# Nanobody variants against a Thiothrix ProQ/FINO family protein

Target, a ProQ/FINO family protein from Thiothrix (possibly a single domain): MNGFNVWLNFQPLALGIDKDLFKLVNDEQFPGGSKKVVQKVLKMHTRHGRYLAALVQGGERYQLEGVINGVVSEPERLWAAEKIKARQ

Starting nanobody, numbered sequentially along the chain: QVQLQESGGGLVQAGGSLRLSCAASGSISSYEFMTWYRQAPGKQREWVATMNYFGTTGYASSVEGRFTLSRDNAKNTVYLQMNSLKPEDTAVYYCNLVDSYGSYWGQGTQVTVSS

Co-folded model of the target and the binder:
């Protein structure tokens, strides 16, 4: 995760990214714990103010390696805007 | 493929309550977003509320404080609890699910709020 510019720059992530992260974490030593870790890490990352701001801007969604896969939809932008407002 | 079935609409007096359901064939815990829209006659479809994969909810200002999203993963169902209903809430309500493969819509359920 730390080696991916999409992640480090809080760019909108492709839908289904949890499965890709699951593979990265689960390929080594922590099969039972890796699911909970991935979910917690994603929840924390996608609640970050920079990520919410990126959703509000809209645009492309990215796989970890930078491949475009999808677009940010209107309800996602509206949801993110509401979450930003609620933090103020 | 995902099939969505809305239910729970009907006629209710102003100030009343309804609970809408959106049941999915498949697991909604794998979906990224679940959204309710509504459309009144002669008007454009309006965003009402969205729940993300982790269950975090957001609401349009016109319904905030009155409407509540919840989810029952065991039943693959999302609920919209609508309280303190007003005549301006009258519309066909649509549920929309988004996952990594696409966007899915239900057929809509009519909500009519009389004054």
């Amino acid at each position: 995760m730390n080696g991916f510019n999409v992640w480090l720059n809080f760019q909108p992530l492709a839908l289904g990214i949890d499965k890709d992260l699951f593979k990265l974490v689960n390929d080594e030593q922590f099969p039972g714990g890796s699911k909970k870790v991935v979910q917690k890490v994603l929840k924390m990352h996608t609640r970050h103010g920079r990520y919410l701001a990126a959703l509000v801007q809209g645009g492309e969604r990215y796989q970890l390696e930078g491949v475009i896969n999808g677009v940010v939809s209107e309800p996602e932008r509206l949801w993110a805007a509401e979450k930003i407002k609620a933090r103020q | 493929q995902v099939q969505l079935q809305e239910s729970g609409g009907g006629l209710v007096q102003a100030g009343g309550s309804l609970r809408l359901s959106c049941a999915a064939s498949g697991s909604i815990s794998s979906y990224e977003f679940m959204t309710w829209y509504r459309q009144a006659p002669g008007k454009q479809r309006e965003w009402v509320a969205t729940m993300n994969y982790f269950g975090t909810t957001g609401y349009a200002s016109s319904v905030e404080g009155r409407f509540t999203l919840s989810r029952d993963n065991a039943k693959n169902t999302v609920y919209l609890q609508m309280n303190s209903l007003k005549p301006e809430d009258t519309a066909v309500y649509y549920c929309n699910l988004v996952d990594s493969y696409g966007s899915y819509w239900g057929q809509g359920t009519q909500v009519t709020v009389s004054s």

All structures and binding effects described here are computed, not measured.

## Candidate 1

F54->L + S100->T changes two binder loops. F54 in CDR2 lies against target Q39, L42 and K43, and S100 in CDR3 against target L15. The variant is predicted to bind worse than the starting design. No reliable pose emerges. Leucine may cover the helical patch less well than a ring, but the two mutations cannot be separated.

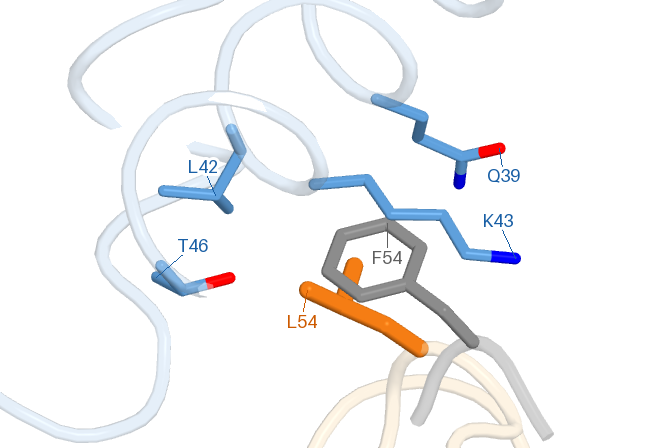
F54->L beside target Q39, L42, K43 and T46, with the old side chain gray, the new one orange and target residues blue. Each close-up shows one of several predicted models, with close polar atoms joined by dashes; a bond that most other predictions lack is treated as absent in the text.

## Candidate 2

E32->Y replaces a CDR1 glutamate that touches target L15. With this mutation, recognition is expected to improve, and it is carried forward. Y32 makes no persistent target contact, so the contacts do not explain the gain. Removing a negative charge near a leucine and the acidic target D18 may help.

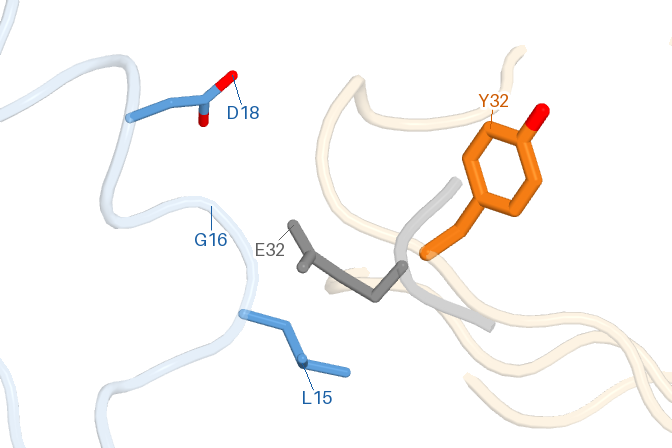
E32->Y with target L15, G16 and D18.

## Candidate 3

F33->L shrinks a CDR1 residue that, in the best design so far, rests on target P75 and E76. As a result, predicted affinity increases, and the mutation is kept.

L33 touches only E76, but its neighbor Y32 now settles on target L15 and G16 and hydrogen-bonds to D18. Binder S30, Y31 and Y37 lose contacts with target D18, L15 and E74, respectively. The benefit may come from this rearrangement more than from leucine itself.

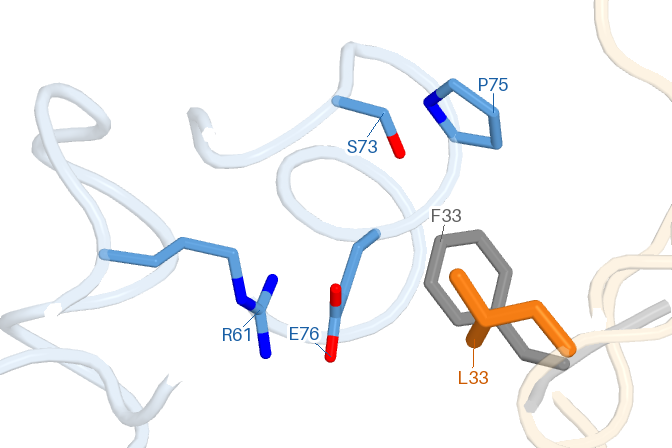
F33->L with target R61, S73, P75 and E76.

## Candidate 4

T50->Y + T56->M enlarges two CDR2 threonines. Both lie against target W79, and T56 also makes a backbone hydrogen bond to it and touches K83. This binder is predicted to fall far short of the best design so far. It has no dependable pose. Crowding around W79 is plausible, though either mutation could be responsible.

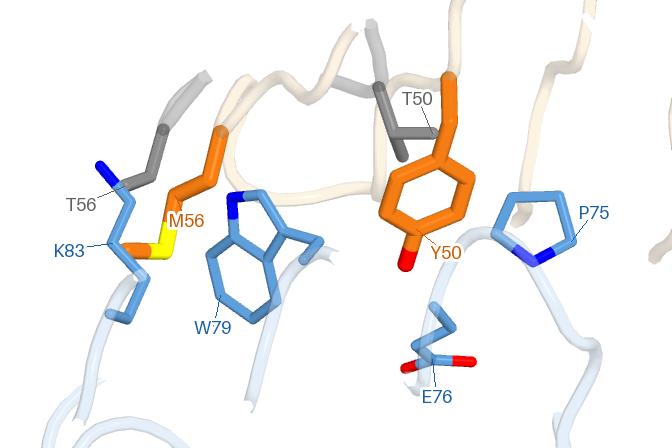
T50->Y + T56->M with target P75, E76, W79 and K83.

## Candidate 5

L33->W + T56->D alters the CDR1 leucine touching target E76 and the CDR2 threonine beside target W79 and K83. Modelled binding surpasses that of the best design so far, and both mutations are retained.

W33 spreads across target L55, E76 and W79. D56 keeps the backbone hydrogen bond to W79 and forms a salt bridge with target R47. Broader packing and charge pairing are both reasonable explanations, and their shares are unknown.

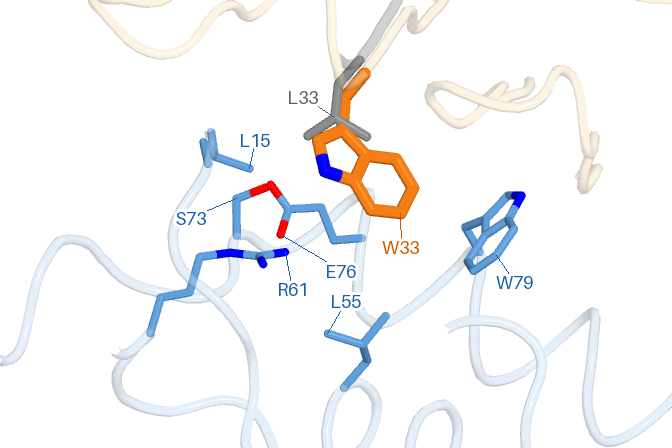
L33->W with target L15, L55, R61, S73, E76 and W79.

## Candidate 6

Y59->F + D99->N removes a hydroxyl from CDR2 and a charge from CDR3, at residues that only graze target E82 and L15, respectively. The variant is predicted to bind about as well as the best design so far and is not adopted. Both contacts remain marginal, while binder Y32 gains a hydrogen bond to the target G16 backbone. Such conservative changes at the periphery appear to matter little.

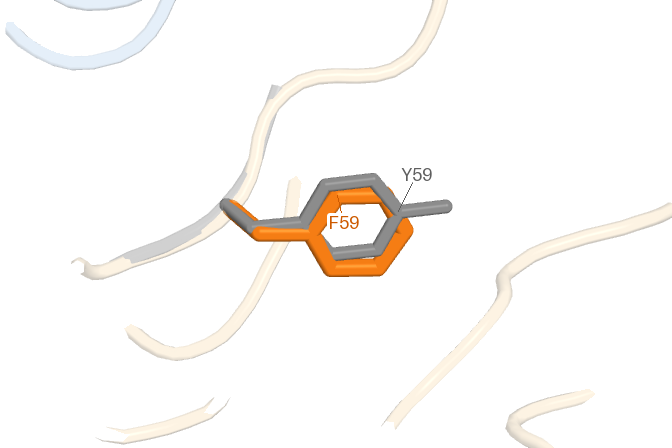
Y59->F, with no target residue close enough to be drawn.

## Candidate 7

F54->Y adds a hydroxyl to the CDR2 ring lying on target Q39, L42 and K43. Recognition is expected to improve with this mutation, which joins the best design so far.

Y54 preserves the packing and hydrogen-bonds to both the side chain and backbone of Q39. Binder Y53 gives up a hydrogen bond to target D18 and rests against Q39. Tyrosine probably suits this patch because it covers nonpolar surface while also offering a polar partner.

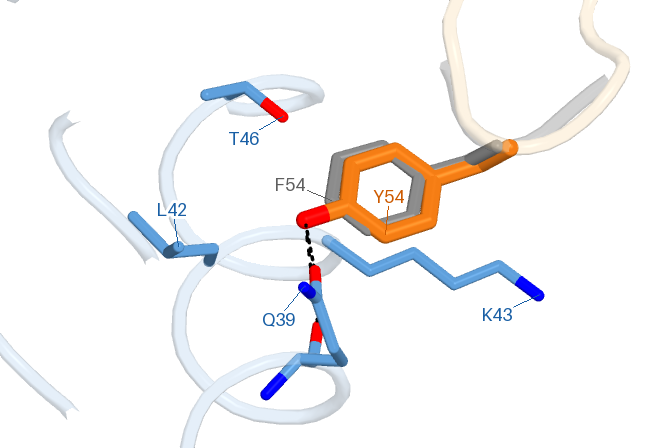
F54->Y with target Q39, L42, K43 and T46.

## Candidate 8

T35->V + S100->M replaces two small polar binder residues, T35 in CDR1 against target P75 and S100 against target L15. Predicted affinity decreases sharply, and the pair is dropped. The complex has no trustworthy pose. Valine is nearly the size of threonine but lacks its hydroxyl, while methionine adds length, and this candidate alone cannot show which matters.

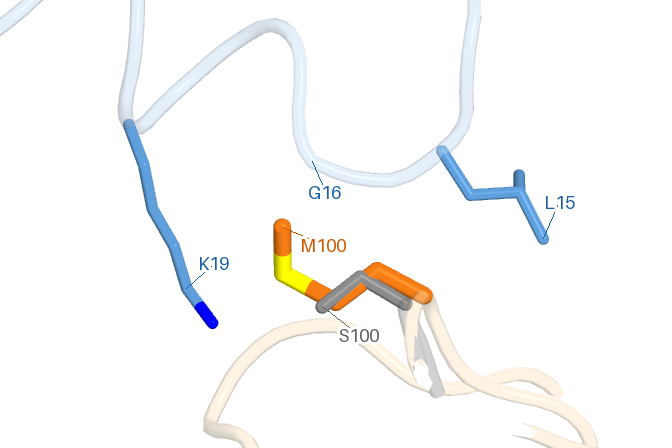
S100->M laid onto the earlier design's pose, with target L15, G16 and K19.

## Candidate 9

S100->M alone lengthens the CDR3 residue touching target L15. This binder matches the best design so far in predicted binding, and serine stays.

M100 reaches L15, G16 and K19, so additional contact need not bring a gain. Its tolerance also points to T35->V, alone or in combination, as the problem in candidate 8. The threonine hydroxyl may support the local structure.

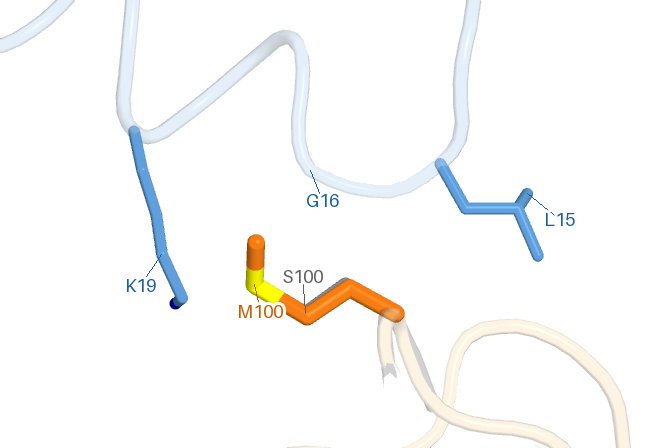
S100->M with target L15, G16 and K19.

## Candidate 10

T50->Y + G58->Y puts two rings into CDR2, where T50 contacts target W79 and G58 only brushes W79 and E82. Computed binding trails the best design so far by a wide margin. No convincing pose is found. T50->Y is shared with candidate 4, which suggests limited room beside W79, although replacing glycine could also be disruptive.

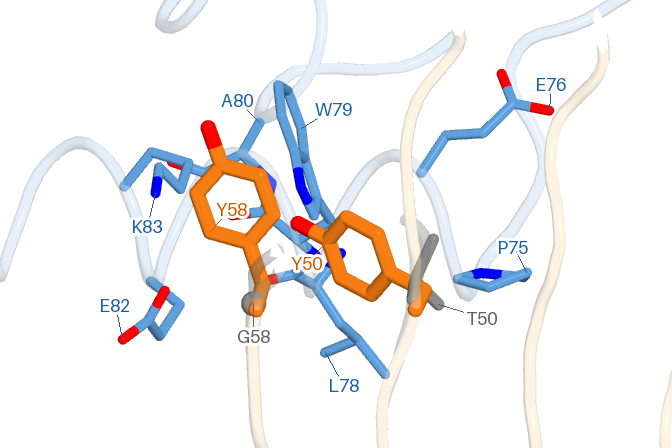
T50->Y + G58->Y laid onto the earlier design's pose, with target P75, E76, L78, W79, A80, E82 and K83.

## Candidate 11

D99->I makes a CDR3 residue hydrophobic where it has only glancing contact with target L15. The variant is predicted to bind far worse than the best design so far.

I99 is no more engaged than aspartate. Binder W33 gains a hydrogen bond to target E76, but Y32 loses its hold on L15, G16 and D18. Since asparagine is tolerated in candidate 6, a small polar side chain, charged or not, may help position the neighboring CDR1 loop.

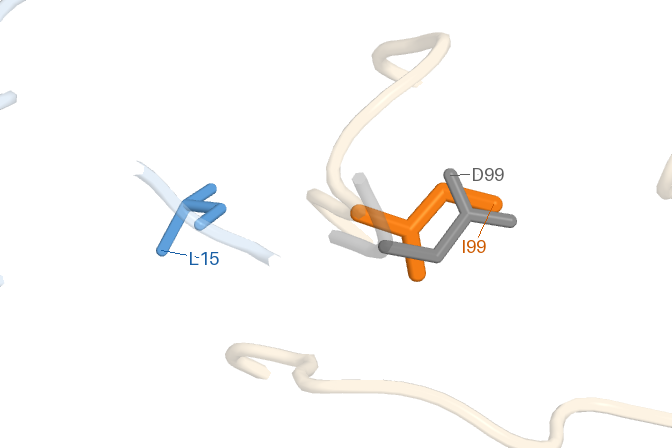
D99->I with target L15.

## Candidate 12

T50->V + Y54->H changes the binder threonine against target W79 and the tyrosine that bonds to target Q39 and covers L42 and K43. With both mutations, recognition is expected to deteriorate greatly. The pose is uncertain. Histidine may be too short to reproduce the tyrosine's bonds, and valine removes a hydroxyl at position 50, but neither is tested alone.

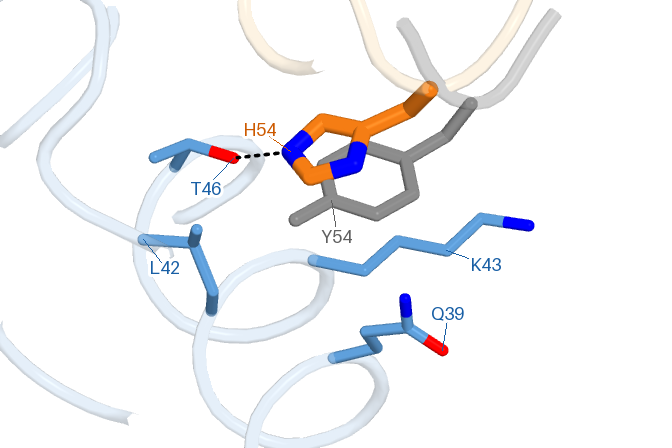
Y54->H with target Q39, L42, K43 and T46.

## Candidate 13

Y53->D + Y101->S removes two binder rings, one in CDR2 against target Q39 and one in CDR3 just reaching target K19. Predicted affinity falls steeply.

The pose shifts, leaving D53 grazing target L15 and G16 and S101 without a lasting contact. Binder Y32 loses L15, G16 and D18, while Y31 moves onto G16 and K19 and W33 onto L15. Repulsion between D53 and target D18 could contribute, as could the loss of either ring.

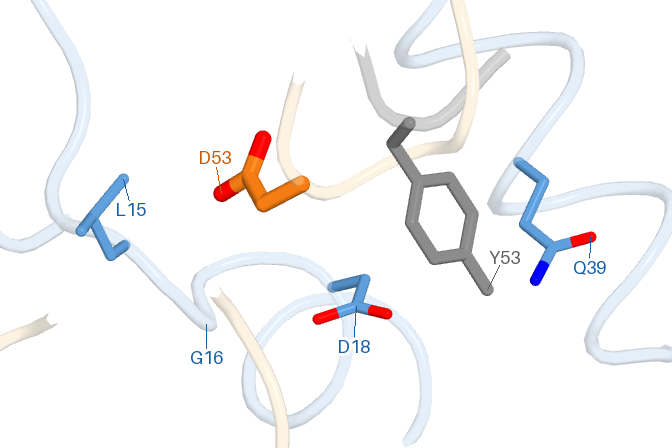
Y53->D with target L15, G16, D18 and Q39.

## Candidate 14

Y101->I replaces the CDR3 tyrosine at the fringe of target K19. This binder is predicted to perform on a par with the best design so far and is not taken forward.

I101 has no stable target contact, and binder W33 additionally touches target L15. The ring at 101 seems dispensable, making Y53->D the likelier cause in candidate 13, although serine may behave differently from isoleucine.

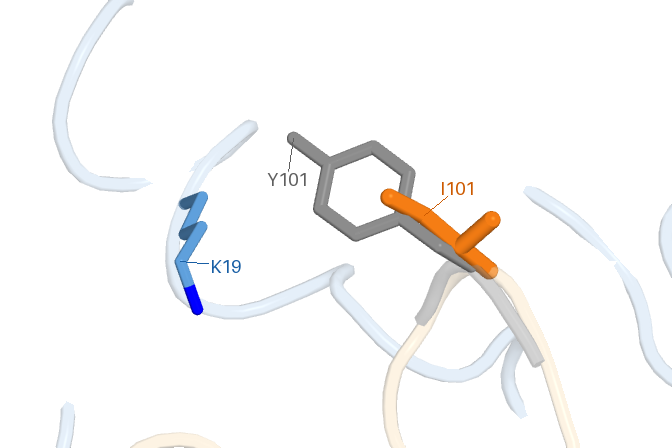
Y101->I with target K19.

## Candidate 15

Y32->H shortens the CDR1 residue that covers target L15 and G16 and hydrogen-bonds to D18. Modelled binding lags far behind the best design so far.

H32 holds no consistent contact. Binder Y31 takes up L15, and W33 and Y37 bond to target E76 and E74, respectively. In CDR2, N52 leaves target W79, Y53 leaves Q39, and Y54 loses its bond to the Q39 side chain. Tyrosine's reach at 32 apparently helps seat both loops.

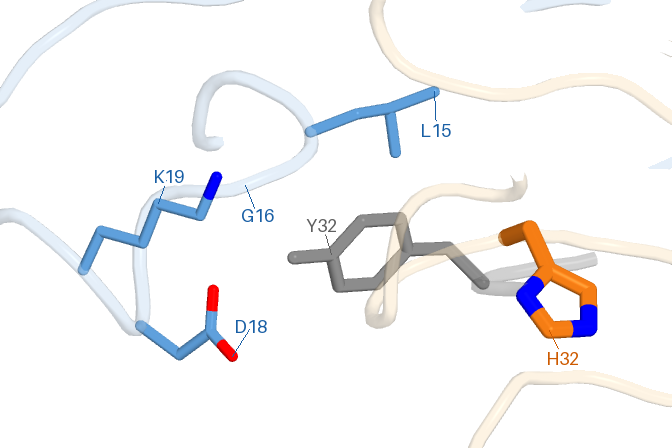
Y32->H with target L15, G16, D18 and K19.

## Candidate 16

Y54->W enlarges the CDR2 ring that bonds to target Q39 and lies on L42 and K43. The variant is predicted to bind about as well as the best design so far, so tyrosine remains.

W54 keeps the packing but exchanges the Q39 hydrogen bonds for one to target T46, and binder Y53 loses its Q39 contact. A large ring with a hydrogen-bond donor seems to fit here in either form.

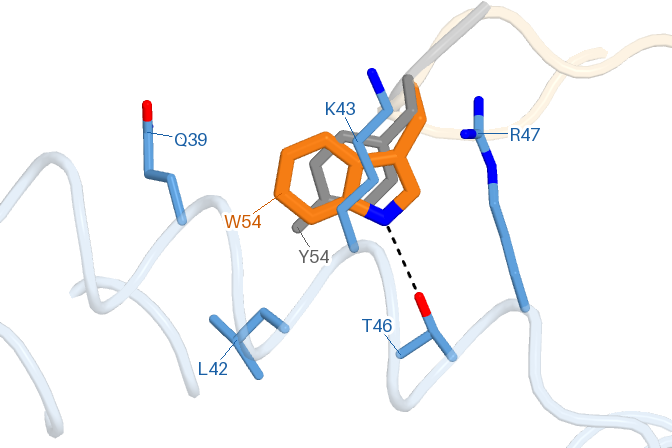
Y54->W with target Q39, L42, K43, T46 and R47.

## Final design and target preferences

The best design overall is candidate 7, which carries E32->Y + F33->W + F54->Y + T56->D relative to the start. It is predicted to bind far better than the starting nanobody, with a confidently modelled interface.

Final sequence: QVQLQESGGGLVQAGGSLRLSCAASGSISSYYWMTWYRQAPGKQREWVATMNYYGDTGYASSVEGRFTLSRDNAKNTVYLQMNSLKPEDTAVYYCNLVDSYGSYWGQGTQVTVSS

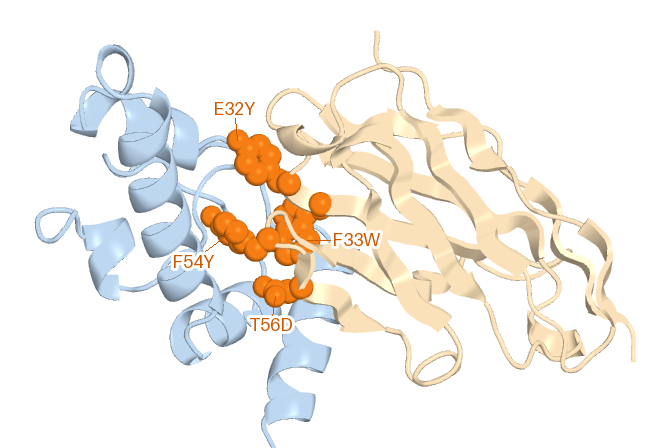
The final complex, with the target pale blue, the binder pale orange and side chains that differ from the start as orange spheres.

The predictions favor an interface built around the target helix bearing P75, L78 and W79. Binder W33, T35, Y37, W47, T50 and N52 pack against it, and D56 and T57 add backbone hydrogen bonds to W79 and K83. Tryptophan at 33 together with aspartate at 56 supplies broad packing and a partner for target R47.

Two further patches favor rings that can hydrogen-bond: tyrosine at binder position 32 for target L15, G16 and D18, and tyrosine or tryptophan at 54 for Q39, L42 and K43.

The predictions argue against histidine at 32 and isoleucine at 99, where a small polar residue is preferred. On less direct evidence from paired mutations, they favor keeping binder T35, T50, Y53 and G58 and avoiding leucine or histidine at 54. Positions 59, 100 and 101 tolerate some substitutions without a predicted gain.